Substitutions in an antibody Fv modelled against a bacterial DUF3237 protein

The target is a bacterial DUF3237 domain-containing protein.

Target sequence: MDTFELVEFVEPALGEGAYFGGTESQVLGVFETEGEAVADGRARWKAFQASGSTDVAWWIVRVPGEDLARWIADGSNATERVLDLTTNTLVEVH

Starting Fv, numbered sequentially along each chain: VH: EVQLVESGGDLVKPGGSLKLSCAASRFFIEIYGMSWVRQTPDKRLEWVATISHNGKRIYYPDSVKGRFTISRDNAKNTLYLQMSSLRSEDTAMYYCARDSNVGLEYWGQGTSVTVSS VL: DVVMTQTPLSLPVSLGDQASISCRSSQSLVDYYGNNRLHWYLQKPGQSPKVLMYKASNRASGVSDRFSGSGSGTDFTLKISRVEAEDLGVYFCSQSNRAPLTFGAGTKLELK

The predicted pose of the binder on its target:
């Protein structure tokens, strides 16, 4: 039975000459269902957008140990994307 | 296992152009920054370009700025390097790499570019 | 640009020896979060480079505990407690704190 982890990525607002690579990532939680993980991720995505932060942040949901994302939301974007299992690609959700 | 496979390296004359590709498998490049790094014949490593996960931040060293363009097609899970005005000094093995908080975490096997008359 | 200076450039060893490689930067590598943006890569003969250590002292996944990294700011050291044949190759340090990203010239670890 799979669990699902919510992972946050942050690139802080860059100072003069600073390199953005090596973004910080952290597991924010592990959930029994994909839906629970996505719901938490969606809440964080919306809170970030409301915060006025100049950092760059994005969130994914994945099964721990797998690099393929089931869901992604970017703090700079109005839409989220989900894994389409028939094409094995991320597609927009409206 | 995460894989990165570069292609498009060739022998070209000075002033020529070449487009390199890097196909990723078993992860979505949309999640990560991606970089190109080259290894010159003297075995030194030189960073060539970096592009953020969403393409909004792009960096080049002065040695290639204005001649090289990094791009990504997240839908195709592919990273590109368009090279123009090639010089003999651009002769190298070109690697793509996944850029993360652990540095250049995964590297491809490389594609060889030779710029010679 | 941040200049990365590795010493030595060549390090002849016998199997079982301890080895030590120095990397110095012309500027502090402490980032926004207080981490040292200094990484070590190993390139074995005929292979592409592979991350060995990240943020000075953290081993990458699958790296033997015979490897350790230390240092902060501008002065960093990689140590191998007991050299094995699989450790032979060229070691590069790299900084990812400021653009342009820069690498040391490499240290070739080779048998005497």
């Amino acid at each position: 039975m799979d669990t699902f982890e919510l992972v946050e990525f942050v690139e802080p607002a860059l100072g003069e000459g600073a390199y953005f690579g090596g973004t910080e990532s952290q597991v924010l939680g592990v959930f029994e269902t994909e839906g629970e993980a996505v719901a938490d991720g969606r809440a964080r995505w919306k809170a970030f957008q409301a915060s006025g932060s100049t950092d760059v942040a994005w969130w994914i949901v994945r099964v721990p140990g797998e690099d393929l994302a089931r869901w992604i939301a970017d703090g700079s974007n109005a839409t989220e994307r989900v894994l389409d299992l028939t094409t094995n690609t991320l597609v927009e959700v409206h | 296992e995460v894989q990165l496979v570069e292609s498009g390296g060739d022998l070209v004359k000075p002033g020529g152009s070449l487009k390199l590709s890097c196909a990723a498998s078993r992860f979505f490049i949309e999640i990560y920054g991606m970089s190109w790094v080259r290894q010159t014949p003297d075995k030194r490593l030189e960073w060539v370009a970096t592009i953020s996960h969403n393409g909004k931040r792009i960096y080049y060293p002065d040695s290639v700025k204005g001649r090289f363009t990094i791009s990504r097609d997240n839908a195709k899970n592919t990273l590109y390097l368009q090279m123009s005005s090639l010089r003999s000094e651009d002769t190298a093995m070109y690697y793509c790499a996944r850029d993360s908080n652990v540095g250049l975490e995964y590297w491809g096997q490389g594609t060889s570019v030779t710029v010679s008359s | 640009d941040v200049v990365m200076t590795q010493t030595p450039l060549s390090l002849p060893v016998s199997l079982g020896d301890q080895a030590s490689i120095s990397c110095r930067s012309s500027q502090s590598l402490v980032d926004y979060y207080g981490n040292n943006r200094l990484h070590w890569y190993l390139q074995k003969p005929g292979q592409s480079p592979k991350v060995l250590m990240y943020k000075a002292s953290n081993r990458a996944s699958g790296v033997s505990d015979r490897f350790s990294g230390s240092g902060s700011g501008t002065d960093f050291t990689l140590k191998i407690s007991r050299v094995e044949a699989e450790d032979l190759g060229v070691y590069f340090c790299s900084q990812s704190n400021r653009a342009p990203l820069t690498f040391g010239a490499g240290t070739k670890l080779e048998l005497k």

All structures and binding outcomes here are computed predictions, not assay measurements.

The VH R98→K + VL S96→N mutant is predicted to bind about as strongly as the starting design. VH R98 only grazes target D67, so lysine has little to lose. VL S96 rests against target Y19, whereas asparagine merely brushes F20 to G22, and nearby hydrogen bonds to target G17 and Y19 disappear. The starting design remains the running best.

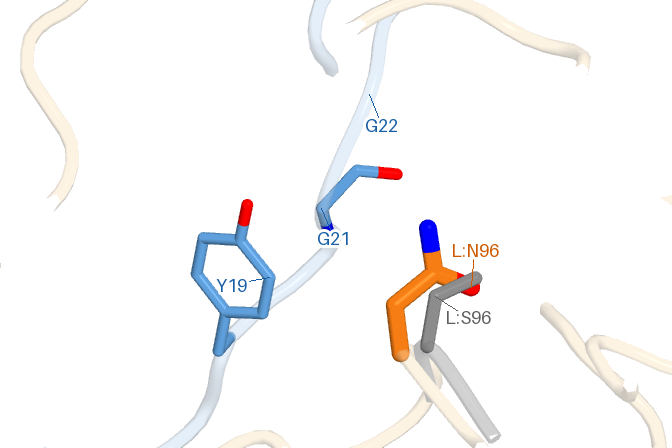
VL S96→N near target Y19, G21 and G22, with the old side chain gray, the new one orange and target residues blue. Here and below, any dashes link polar atoms that lie close in one sampled model; the text goes by what most predictions agree on, which may be fewer bonds.

Where VH F28→Y + VH E30→S is made, predicted affinity slips. In CDR-H1, F28 lies against target L68, A69, L83 and N88 to L90. Tyrosine adds a hydrogen bond to the N88 backbone but loses A69 and L83. Serine gives up the glutamate's salt bridge to target R81 and its contact with I72 and L90. Poorer coverage of this largely nonpolar patch may be the cause, though either substitution could be responsible.

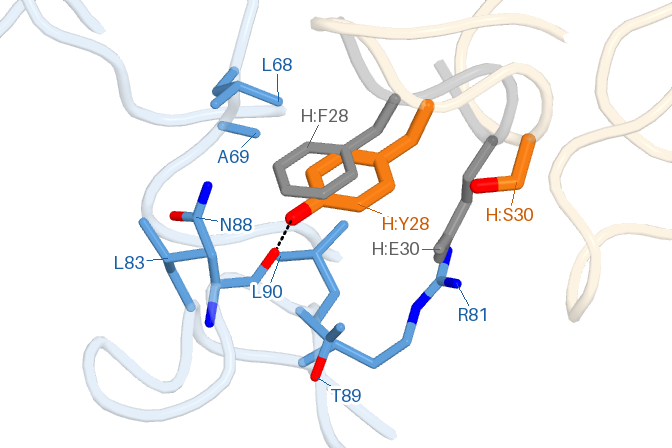
VH F28→Y + VH E30→S with target L68, A69, R81, L83 and N88 to L90.

According to the structural model, VH F27→S + VL L101→R leaves binding essentially unaffected. Serine loosens the contact of VH F27 with target D67. In CDR-L3, arginine abandons the leucine's contact with target Y19, and VH D99 loses its hydrogen bonds to Y19 and G22. Neither original side chain appears essential.

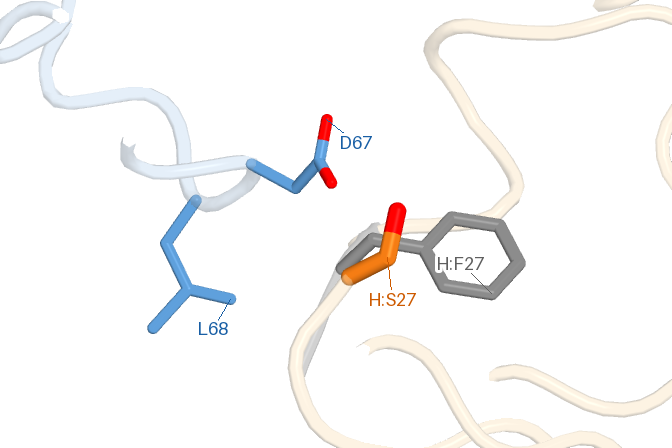
VH F27→S beside target D67 and L68.

In a word, the prediction for VL R37→Q + VL N97→S is neutral. VL R37 forms a salt bridge with target E24 and hydrogen bonds to the G21 and G22 backbone; uncharged glutamine keeps none of these. The backbone bond from VL 97 to target Y19 also goes. A new bond from VH R57 to the target E11 backbone may partly compensate.

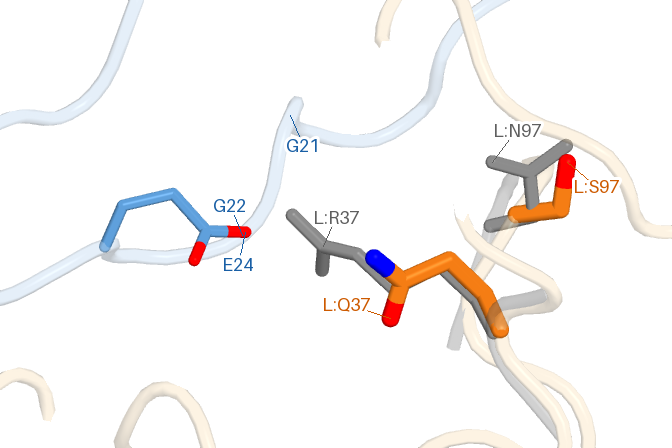
VL R37→Q + VL N97→S with target G21, G22 and E24.

The VH T50→S + VH D99→T variant is expected to bind about as well as the running best. Both original residues hydrogen-bond to target Y19, and neither replacement does. Serine just reaches target F20, and threonine settles against G21. Meanwhile VH W47 meets target F20, suggesting that this glycine-rich target loop can find other partners.

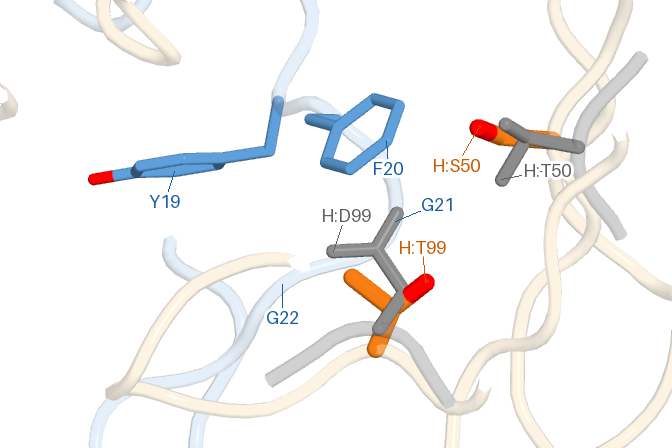
VH T50→S + VH D99→T with target Y19 to G22.

With VL R37→K + VL R98→H, computed affinity is preserved. Lysine retains the positive charge, the salt bridge to target E24 and the bond to the G21 backbone, but not that to G22. Histidine loses the arginine's hold on target E16 and G17. Again the loop trades partners, losing bonds at Y19 and gaining contacts at F20.

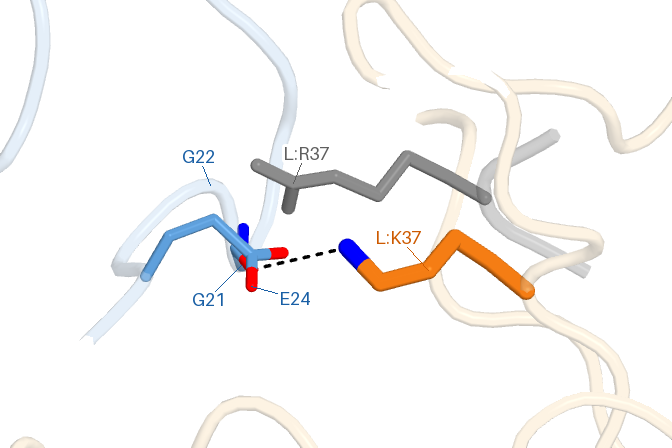
VL R37→K beside target G21, G22 and E24.

In the model, VH I31→F + VH Y59→L decreases binding. VH I31 nestles against target F9 and I60. Phenylalanine keeps I60 and the backbone bond to W58 but leaves F9 for A69, I72 and L90. In CDR-H2, leucine keeps the tyrosine's contact with target F20 and adds Y19. The ring at VH 31 may be too bulky to sit beside F9, although its effect is not isolated.

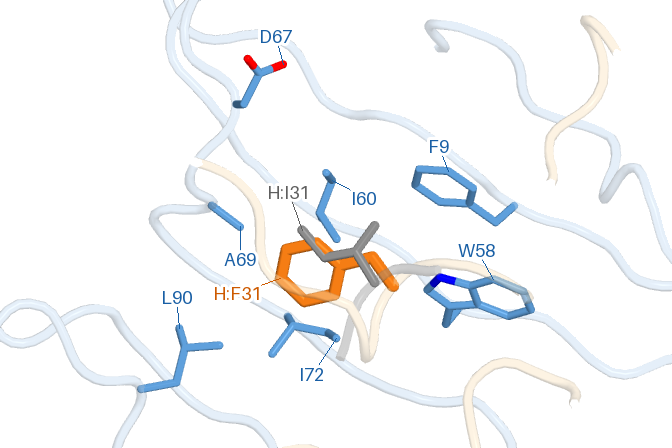
VH I31→F among target F9, W58, I60, A69, I72 and L90.

The computed verdict on VH D99→I + VL R98→S is neutral. Isoleucine in CDR-H3 cannot make the aspartate's hydrogen bonds to target Y19 and G22 and instead leans on G21, as threonine did. Serine at VL 98 makes no lasting contact. New nonpolar contacts with target F20 may offset the lost bonds.

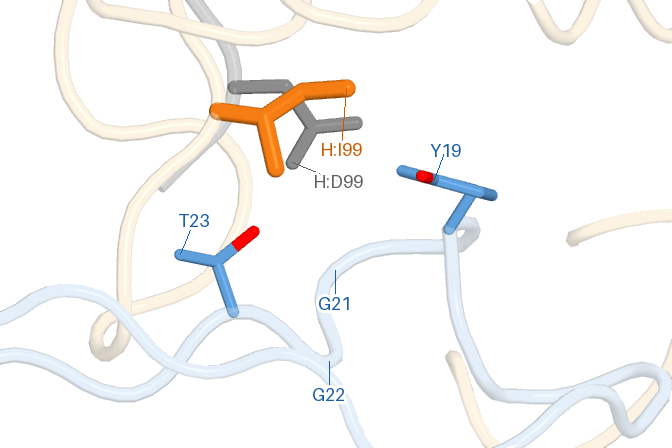
VH D99→I beside target Y19 and G21 to T23.

The VH F27→P + VH N54→R mutant is predicted to bind less strongly. Proline moves the contact from target D67 to L68. Arginine forms a salt bridge with target D74, which asparagine hardly reached, but the bridge between VH R57 and target E11 is lost. That loss, or proline's constraint on the CDR-H1 backbone, may outweigh the new charge pair.

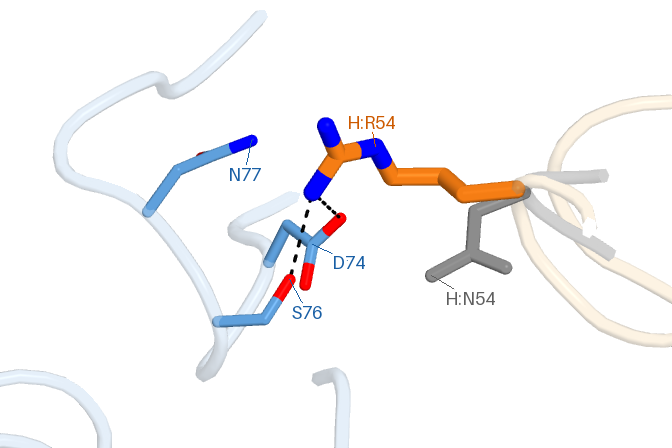
VH N54→R near target D74, S76 and N77.

Where VL Y32→G + VL L101→G is made, predicted affinity holds. Removing these side chains erases their contacts with target P12 and Y19, respectively, and neighboring hydrogen bonds to the target loop also go. Tolerance of so severe a truncation suggests that both positions contribute little.

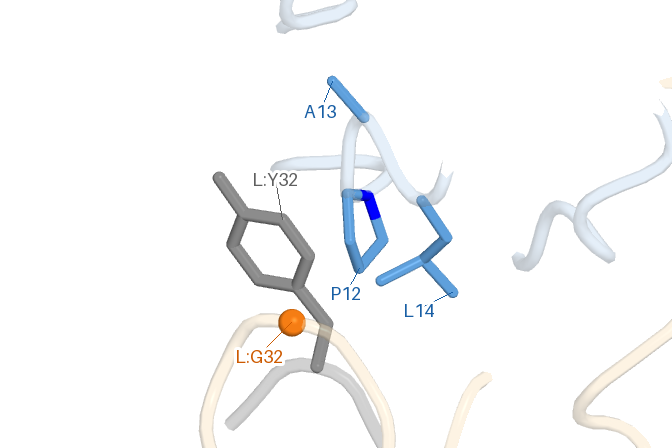
VL Y32→G beside target P12, A13 and L14.

According to the model, VH N54→L + VL A99→G makes no appreciable difference to binding. Leucine reaches target D74, as arginine did, but offers it no complementary charge. Glycine loses the alanine's backbone bond to target G17, and bonds to Y19 and G22 fall away too, at no evident net cost.

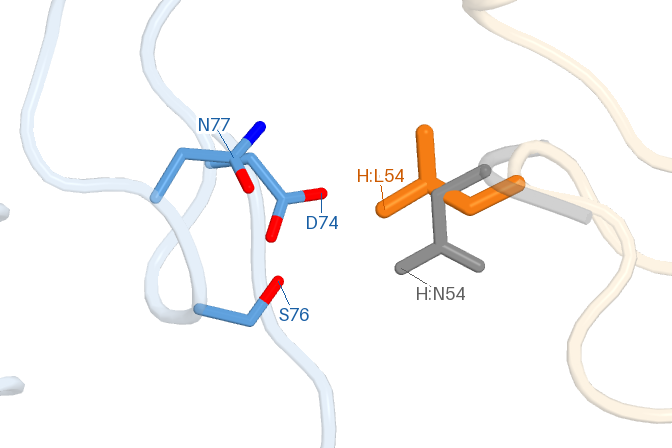
VH N54→L near target D74, S76 and N77.

Summed up in a word, VL Y32→L + VL L101→I is predicted to be neutral. Leucine in CDR-L1 loses the tyrosine's contact with target P12, while isoleucine, similar in size and chemistry to the residue it replaces, stays against target Y19. This agrees with the tolerance of glycine at both positions.

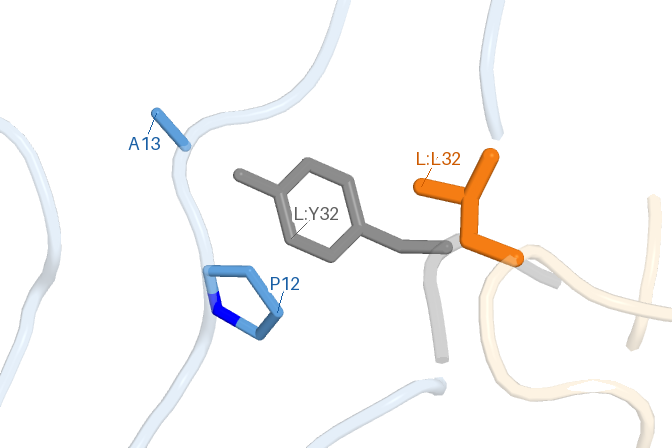
VL Y32→L beside target P12 and A13.

The VH E30→M + VH N101→D variant is predicted to bind more strongly, and it becomes the running best. Methionine gives up the salt bridge to target R81 but lies along I72, R81 and L90, a setting that plausibly suits a long nonpolar chain. Aspartate exchanges a backbone bond to target T23 for hydrogen bonds to the S25 backbone and side chain, while VL R37 picks up T23. It also sits near the like-charged target E24, a repulsion that VL R37 and VL K55 may soften. Either substitution could account for the gain.

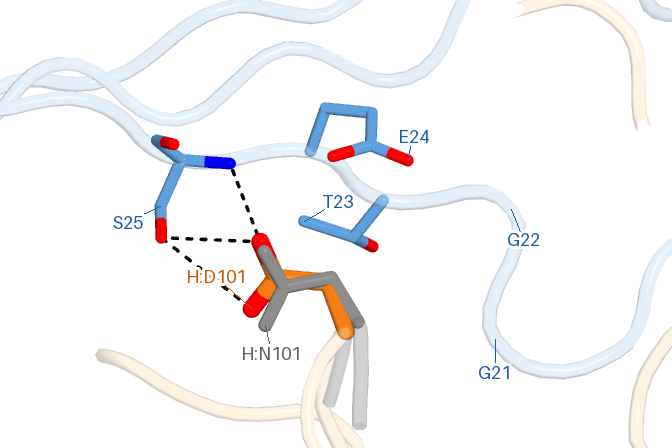
VH N101→D beside target G21 to S25.

Where VH I31→V + VH K56→N is added, predicted affinity climbs sharply, and both substitutions are carried forward. Valine, one methylene smaller, keeps the isoleucine's contacts with target F9 and I60 and its backbone bond to W58. VH K56 only skims target S76, and asparagine has no stable partner. The contacts do not explain so large a gain. An easier fit at VH 31 would be consistent with the phenylalanine mutant, but remains an inference.

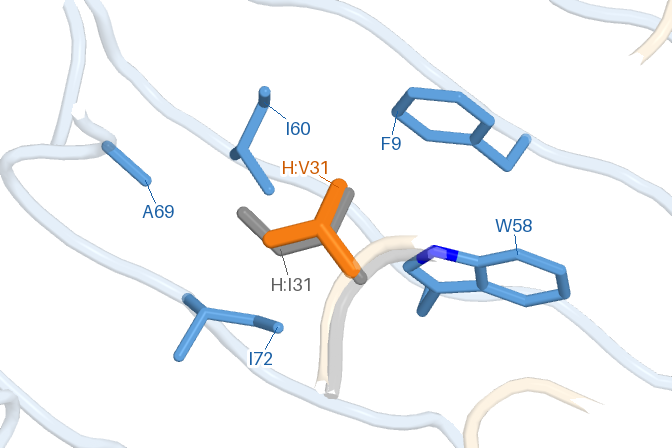
VH I31→V among target F9, W58, I60, A69 and I72.

The structural model indicates that VH H53→W + VH D101→F greatly decreases binding relative to the running best. Tryptophan stays against target W58 and reaches I72 but loses the histidine's hydrogen bond to D74. Phenylalanine regains the backbone bond to target T23 but forfeits the bonds to S25. The VH R57 bridge to target E11 and the VL N35 bond to target E24 also vanish. Large rings seem poor replacements for these polar residues, though their separate costs are unknown.

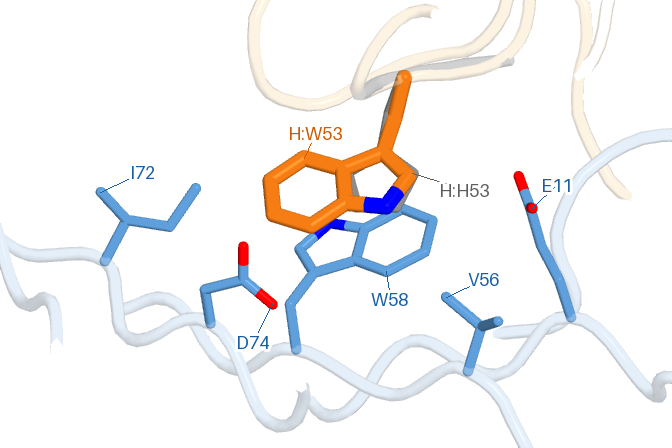
VH H53→W among target E11, V56, W58, I72 and D74.

The best design overall carries VH E30→M + VH I31→V + VH K56→N + VH N101→D and is predicted to bind far better than the start, with a confidently modelled interface.

Final sequence: VH: EVQLVESGGDLVKPGGSLKLSCAASRFFIMVYGMSWVRQTPDKRLEWVATISHNGNRIYYPDSVKGRFTISRDNAKNTLYLQMSSLRSEDTAMYYCARDSDVGLEYWGQGTSVTVSS VL: DVVMTQTPLSLPVSLGDQASISCRSSQSLVDYYGNNRLHWYLQKPGQSPKVLMYKASNRASGVSDRFSGSGSGTDFTLKISRVEAEDLGVYFCSQSNRAPLTFGAGTKLELK

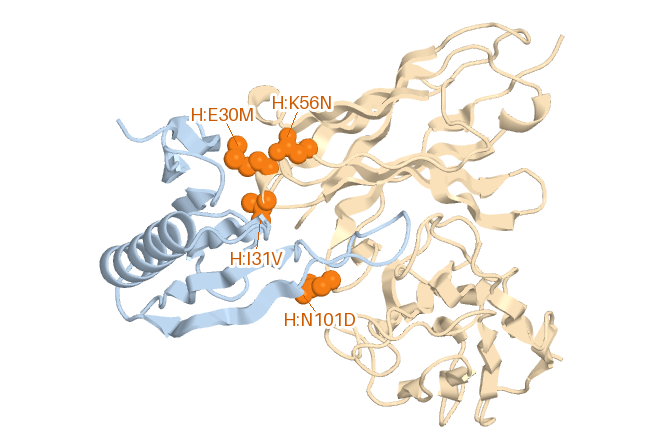
The final complex, with the target pale blue, the binder pale orange and side chains that differ from the start as orange spheres.

The predictions favor a nonpolar CDR-H1 surface: phenylalanine at VH 28 against target L68, A69 and L83, methionine at VH 30 along I72, R81 and L90, and a compact valine at VH 31 against F9 and I60. Around it they favor matched polar partners, with VH H53 bonded to target D74, VH D101 to S25 and VH R57 to E11. The best design also pairs VH Y32 with target R62, VH R98 with D67, and VL N35, R37 and K55 with E24, although VL R37 appears replaceable. Contacts with target P12 and the loop from E16 to G22 tolerate considerable change.

Because substitutions were modelled in pairs, these preferences are provisional. The predictions argue against large rings at VH 31, 53 and 101, against tyrosine at VH 28 combined with a short residue at VH 30, and against proline at VH 27 combined with arginine at VH 54.